Designing a nanobody against the ascorbate-specific PTS system EIIA component

Target, the EIIA component from Micrococcales (possibly one domain of it): MVRLSDLISVPAIRLEVDAEDWRSAIQHTGALLADVGVAGPSYTQAMVDVVEEHGPYIVITPGFALAHARPDASVTATGLSFVRLAAPVRFGHASNDPVTIVMALTAQDPGAHQQALASLAQVLVSRPLHSVRTFCESSVSI

Starting binder, a 114-residue nanobody: QVQLVESGGGLVQAEGSLRLSCLVSGDYAGFFEMGWYRQAPGKQREFVARINFLGSTDYADSVRGRFTISKDNSKKTLYLQMGSLQPEDTAVYYCRLISLGDYWGQGTQVTVSS

Structure prediction before any mutation:
Amino acid sequence: MVRLSDLISVPAIRLEVDAEDWRSAIQHTGALLADVGVAGPSYTQAMVDVVEEHGPYIVITPGFALAHARPDASVTATGLSFVRLAAPVRFGHASNDPVTIVMALTAQDPGAHQQALASLAQVLVSRPLHSVRTFCESSVSI
Amino acid sequence: QVQLVESGGGLVQAEGSLRLSCLVSGDYAGFFEMGWYRQAPGKQREFVARINFLGSTDYADSVRGRFTISKDNSKKTLYLQMGSLQPEDTAVYYCRLISLGDYWGQGTQVTVSS
């Protein structure tokens, strides 16, 4: 059984994050990828640019966004980051706003990206809010 | 290289049905979201329906209850079942795939006669 805690390291997790808007929320997730050394600031900007260009398709289920972009030279490994927002943030999604959880995914190549999405789908498909709640409870008890 | 090929369009009388297919080929790094869009003559392309890698679906208000999006991962095919068709549904229908890139098919014509 794949658990969310198996996919994300503790240093890539922040809870109770203050974000003024969706751009700030994504920037926090990108900063965590940089802190753990898997991607640089240009990847964070690419994730913001994707949403500006294509809209908030990254809000994949009620309350939950998964930011990602095409890797650039600053991406050195596959990684995930996780942010729980202190207050809900609107991304502009017609059905799934407001958002309280923002994750970011970076992957060096298409195969790694596909594998990461498959792993996340296994964790999130039947009970995405339950999976997130269990993850937050586990992170607090550490 | 990723390619999307739509099929199943055609001429149908009002209140009729059609099923569109979109076959995906090439190395696309797994799909994040797939969808159907349409463009009537002289209009901008508009959203019809989408489904993401979690299986969550969404529809434009104008088609909700009449159209159903689905996918078959083993056949790498996206479907749009269109029922209760009206002349206003006449358009070129495009398949879209979002993965690490944003890809569009060439479109299939749907014409609904009154």

The site combines target loops (Tyr57 to Pro62, His68 to Pro71), the strand residue Leu66, and helical surfaces at His54 and from Pro110 to Val125. Binder Phe32 in CDR1 and Phe53 and Leu54 in CDR2 cover a hydrophobic patch around target Ile60, Leu66 and Leu117, while CDR3 reaches target His54, Tyr57, Pro71 and His113. Numbering is sequential along each chain, not by an antibody scheme.

All structures and outcomes here are predictions from a structural model, plausible but not verified by measurement. Each mutant is built on and compared with the current lead, initially the starting binder.

1. Introduced into this binder, D58E+D102G is predicted to be neutral for binding. In CDR2, Glu58 forms a hydrogen bond to target Ser95, which aspartate only grazes. In CDR3, Gly102 gives up the hydrogen bond and packing with target His54. The changes may cancel, or both may matter little, and neither is kept.

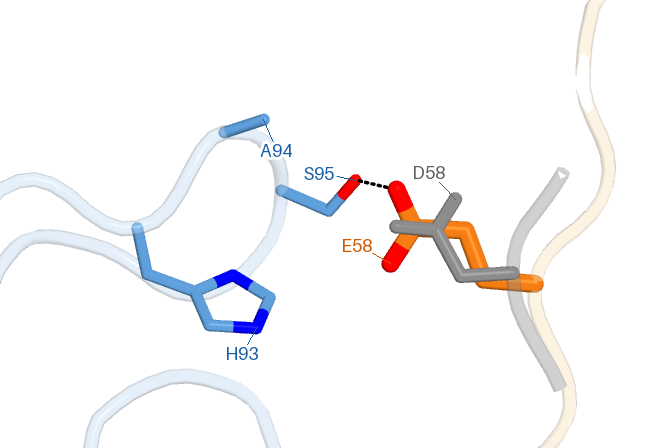
D58E beside target His93, Ala94 and Ser95, with the old side chain gray, the new one orange and target residues blue. These views use one predicted model apiece and draw its polar contacts as dashes; the text follows the consensus of the predictions, so the two can differ.

2. The I98W substitution greatly reduces predicted affinity. Ile98 in CDR3 rests against target Tyr57, whereas the tryptophan mutant cannot be placed reliably on the target. There are no new contacts to interpret, but the indole may be too bulky for this spot. Isoleucine stays.

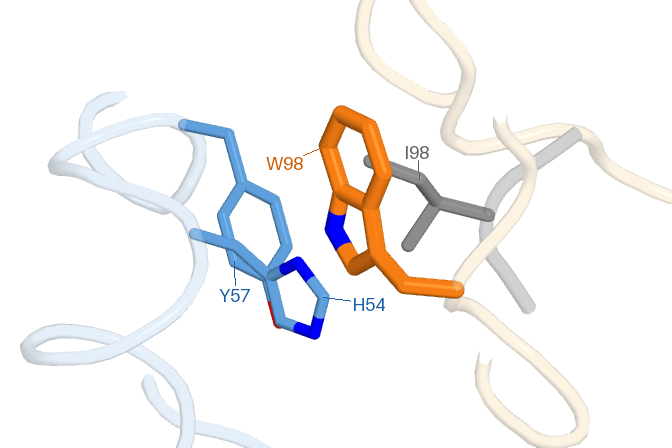
I98W with target His54 and Tyr57.

3. The L54E+D58I mutant, modelled with the target, is seemingly a much weaker binder and is discarded. Beforehand, binder Leu54 lies against target Ile60 and Ala121, and binder Asp58 grazes target Ser95; afterwards, no dependable binding geometry emerges. A carboxylate on a nonpolar patch is a plausible cause, although the two CDR2 substitutions are not separated.

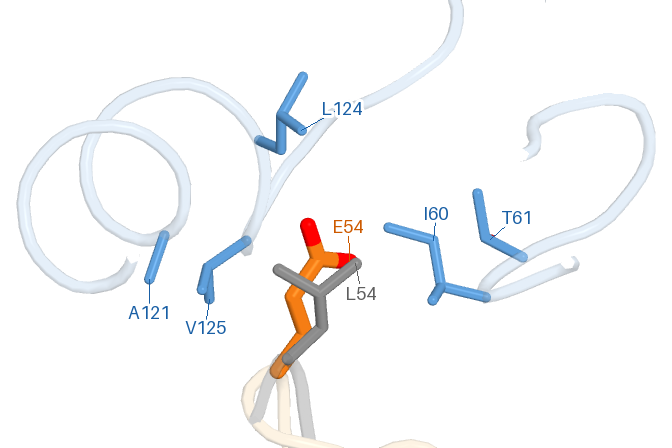
L54E, laid onto the earlier design's pose, near target Ile60, Ala121 and Leu124.

4. Carrying L54I, the binder outperforms the current lead in predicted binding. Isoleucine touches the same target residues, Ile60 and Ala121, while binder Leu100 loses its contact with target Pro71. The contacts do not explain the gain, though a β-branched side chain may fit this surface better. This mutant becomes the current lead.

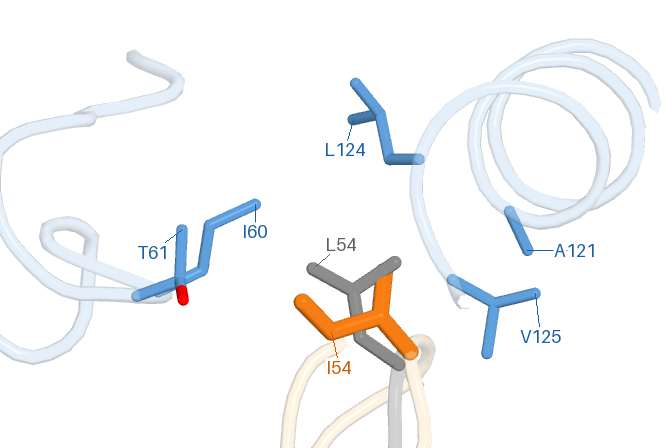
L54I among target Ile60, Thr61, Ala121 and Leu124.

5. The D102A mutant is expected to bind about as well as the current lead. Alanine still rests on target His54 but cannot hydrogen-bond to it, and binder Ile54 gains contact with target Leu124. That hydrogen bond therefore seems dispensable, in keeping with the earlier glycine mutant. The lead retains Asp102.

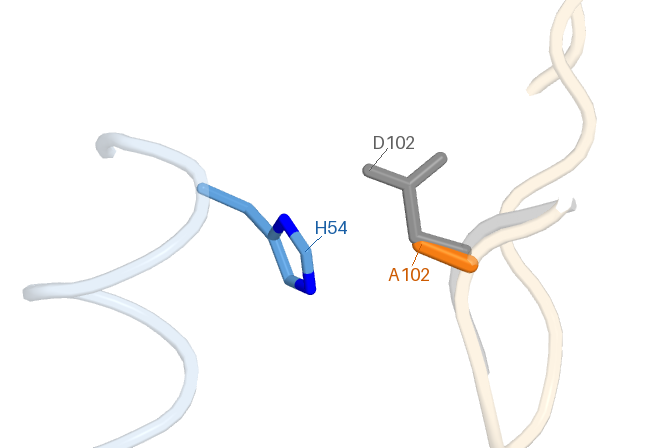
D102A beside target His54.

6. Introducing A29S+I54L is a predicted setback for binding. Ser29 in CDR1 preserves alanine's contacts with target Pro110 and His113, and Leu54 still meets target Ile60 and Ala121. Binder Leu100 regains target Pro71 but loses a backbone hydrogen bond to target Arg70. Undoing L54I probably contributes, since that substitution helps on its own. The pair is dropped.

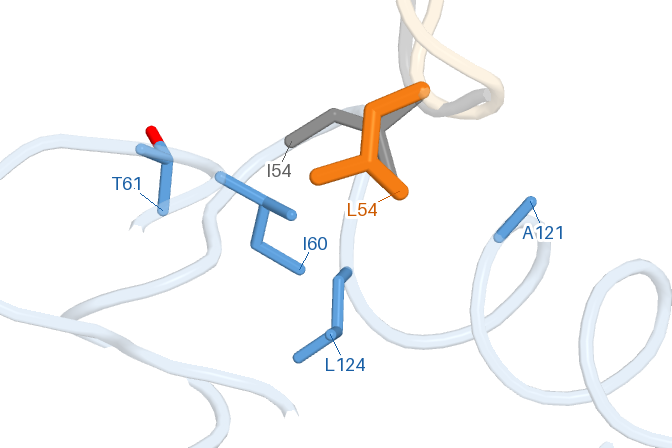
I54L with target Ile60, Thr61, Ala121 and Leu124.

7. The F32I substitution sharply reduces computed affinity. The Phe32 ring spans target Tyr57, Ile58, Ile60, Leu66, His68 and Leu117, and isoleucine lets go of Ile58, Ile60 and Leu66. Hydrophobicity alone seems insufficient here: the pocket appears to need the breadth of a flat ring. Phe32 stays.

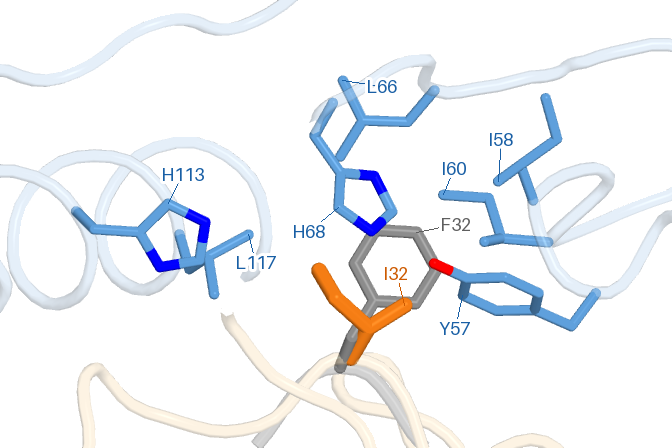
F32I amid target Tyr57, Ile58, Ile60, Leu66, His68 and Leu117.

8. Modelled in the complex, the G30Q mutant is seemingly no different as a binder. Gly30 in CDR1 only brushes the target helix, whereas glutamine lies against its Gln114, Leu117 and Ala118. However, binder Ala29 loses its contact with target Pro110 and its backbone hydrogen bond to target His113, which may offset the added surface. The substitution is not kept.

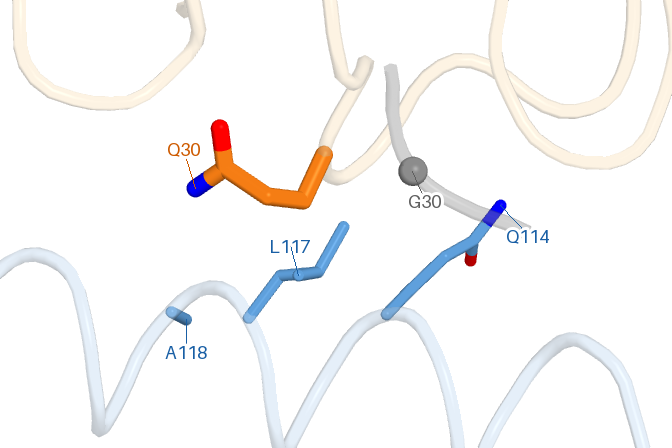
G30Q beside target Gln114, Leu117 and Ala118.

9. With A29G+S56R, the binder is predicted to outperform the current lead. Gly29 sheds alanine's packing, keeps the hydrogen bond to target His113 and adds a backbone-to-backbone bond with target Gln114, perhaps because glycine allows a closer approach. In CDR2, Ser56 scarcely reaches target Ile60, while the longer arginine lies along target Thr61 and Pro62. Binder Ile54 and Leu100 also pick up target Leu124 and Pro110, respectively. Neither substitution can be credited alone, and both join L54I in the current lead.

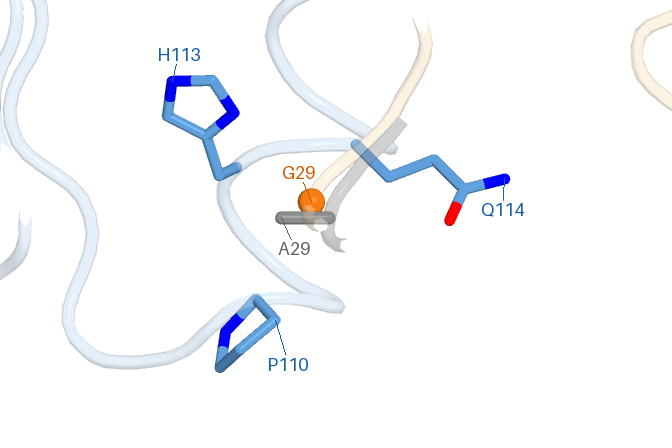
A29G near target Pro110, His113 and Gln114.

10. The G30S+N52Y mutant is expected to bind far less avidly than the current lead and is set aside. Binder Ser30 settles against target Gln114. In CDR2, Tyr52 trades asparagine's hydrogen bond to the target Ile60 backbone for one to the Tyr57 backbone, and touches both residues. New bonds form to target His93 and His54, but binder Gly29 loses both of its hydrogen bonds. The larger ring may shift the binder enough to loosen CDR1.

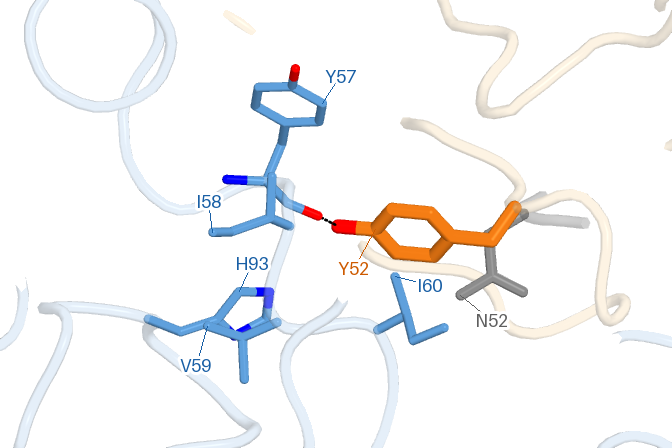
N52Y with target Tyr57, Ile60 and His93.

11. Introduced into the current lead, L100F is a setback for modelled binding. Phenylalanine keeps this CDR3 position's backbone hydrogen bond to target Arg70 and its contacts with target Pro110 and His113, and also covers target Ala69 to Pro71. Binder Asp102 loses its bond to target His54, but D102A suggests that this costs little. The contacts leave the decline unexplained, and leucine stays.

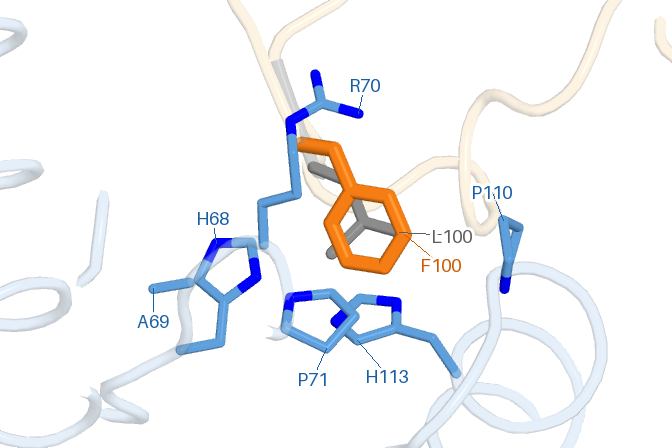
L100F among target Ala69, Arg70, Pro71, Pro110 and His113.

12. The I98Q substitution reduces predicted affinity and is not kept. In the current lead, Ile98 touches target His54 and Tyr57; glutamine retains only Tyr57. New hydrogen bonds from binder Arg56 to target Thr61 and from the binder Ser99 backbone to target His68 do not rescue it. Together with I98W, this suggests a preference for a compact nonpolar side chain.

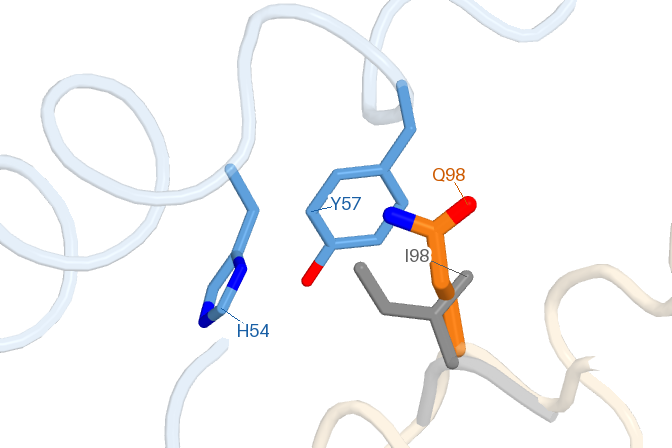
I98Q beside target His54 and Tyr57.

13. The N52Y+S99E mutant, as modelled, is a much weaker binder and is dropped. Glu99 in CDR3 hydrogen-bonds to target His113, which serine only skims. Tyr52 touches target Ile60 but loses the bond to its backbone. Binder Arg56 gains hydrogen bonds but leaves target Pro62, while binder Phe32 leaves target Leu117 and Gly29 loses its bond to target Gln114. N52Y now accompanies two large declines, making it the suspect, although it is never tested alone.

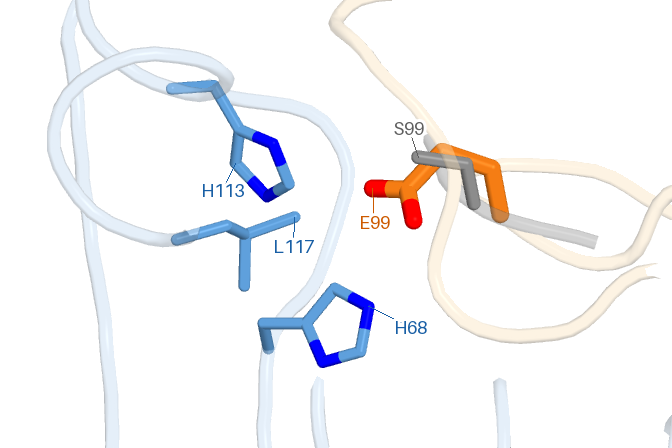
S99E near target His68, His113 and Leu117.

14. Carrying F53E, the binder underperforms the current lead in predicted binding. Phe53 covers target Ile60, Leu66, Leu117, Leu120 and Ala121, of which glutamate keeps only Leu117. Binder Ile54 gains target Ala121 and Val125, but a charged group is presumably a poor replacement for a ring on this nonpolar surface. Phe53 stays.

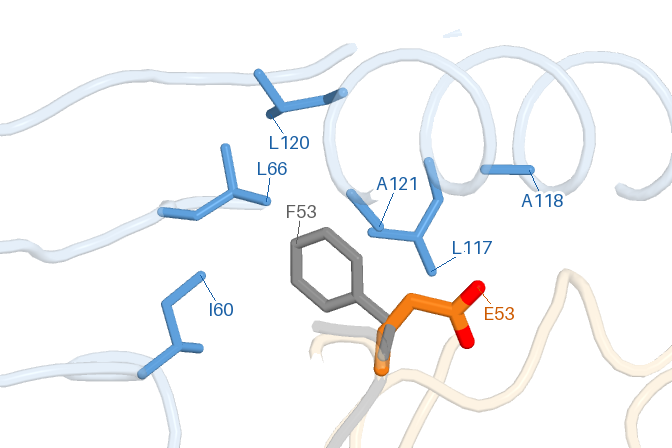
F53E amid target Ile60, Leu66, Leu117, Leu120 and Ala121.

15. The G29S+F32M mutant is expected to bind less avidly than the current lead. Binder Ser29 keeps both backbone hydrogen bonds and touches target Pro110. Met32 retains the ring's contacts except target Ile60, and binder Ile54 and Leu100 lose target Leu124 and Pro110, respectively. Poorer filling of the pocket would agree with F32I, but serine may share the blame. Neither is kept.

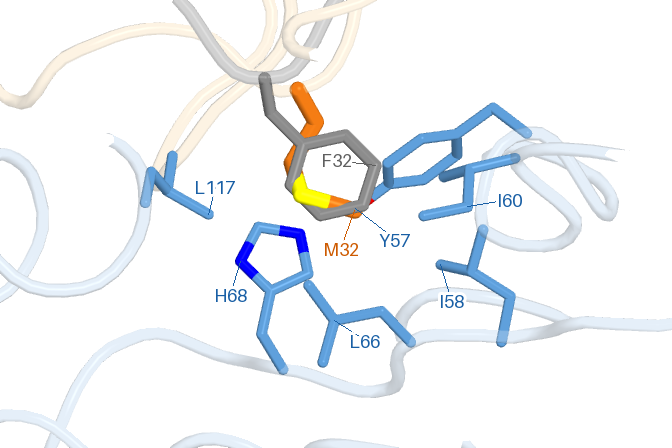
F32M with target Tyr57, Ile58, Ile60, Leu66, His68 and Leu117.

The best design overall is mutant 9, which carries A29G+L54I+S56R and is predicted to bind far better than the starting binder, with a confidently modelled interface.

Final sequence: QVQLVESGGGLVQAEGSLRLSCLVSGDYGGFFEMGWYRQAPGKQREFVARINFIGRTDYADSVRGRFTISKDNSKKTLYLQMGSLQPEDTAVYYCRLISLGDYWGQGTQVTVSS

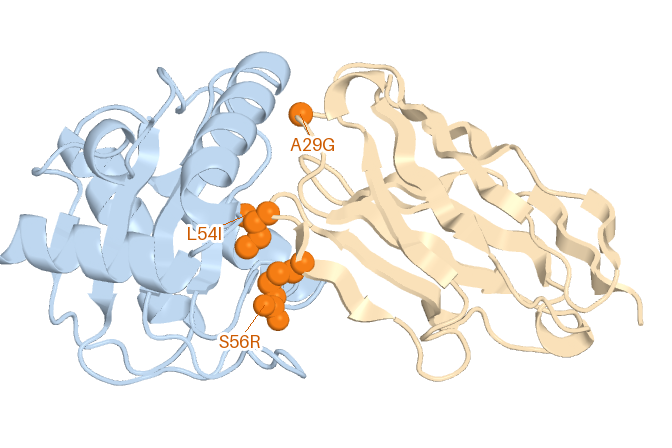
The final complex, with the target pale blue, the binder pale orange and the side chains that differ from the start as orange spheres.

Against this target, the predictions favor a hydrophobic centre with well-matched shapes. Binder Phe32 and Phe53 supply aromatic rings over target Ile60, Leu66 and Leu117. Around them, the binder does best with isoleucine at 54, compact nonpolar Ile98 against target Tyr57, and leucine rather than phenylalanine at 100. At the rim, the predictions favor binder Asn52 bonded to the target Ile60 backbone, and Gly29 and Arg56 taken as a pair, the first against the target helix and the second along target Thr61 and Pro62.

Binder positions 30 and 102 appear to tolerate some change. The predictions argue against carboxylates on the hydrophobic patch, losing the ring at binder position 32, and bulky aromatics at 98 and probably 52. Extra contacts alone are no guarantee of stronger predicted binding.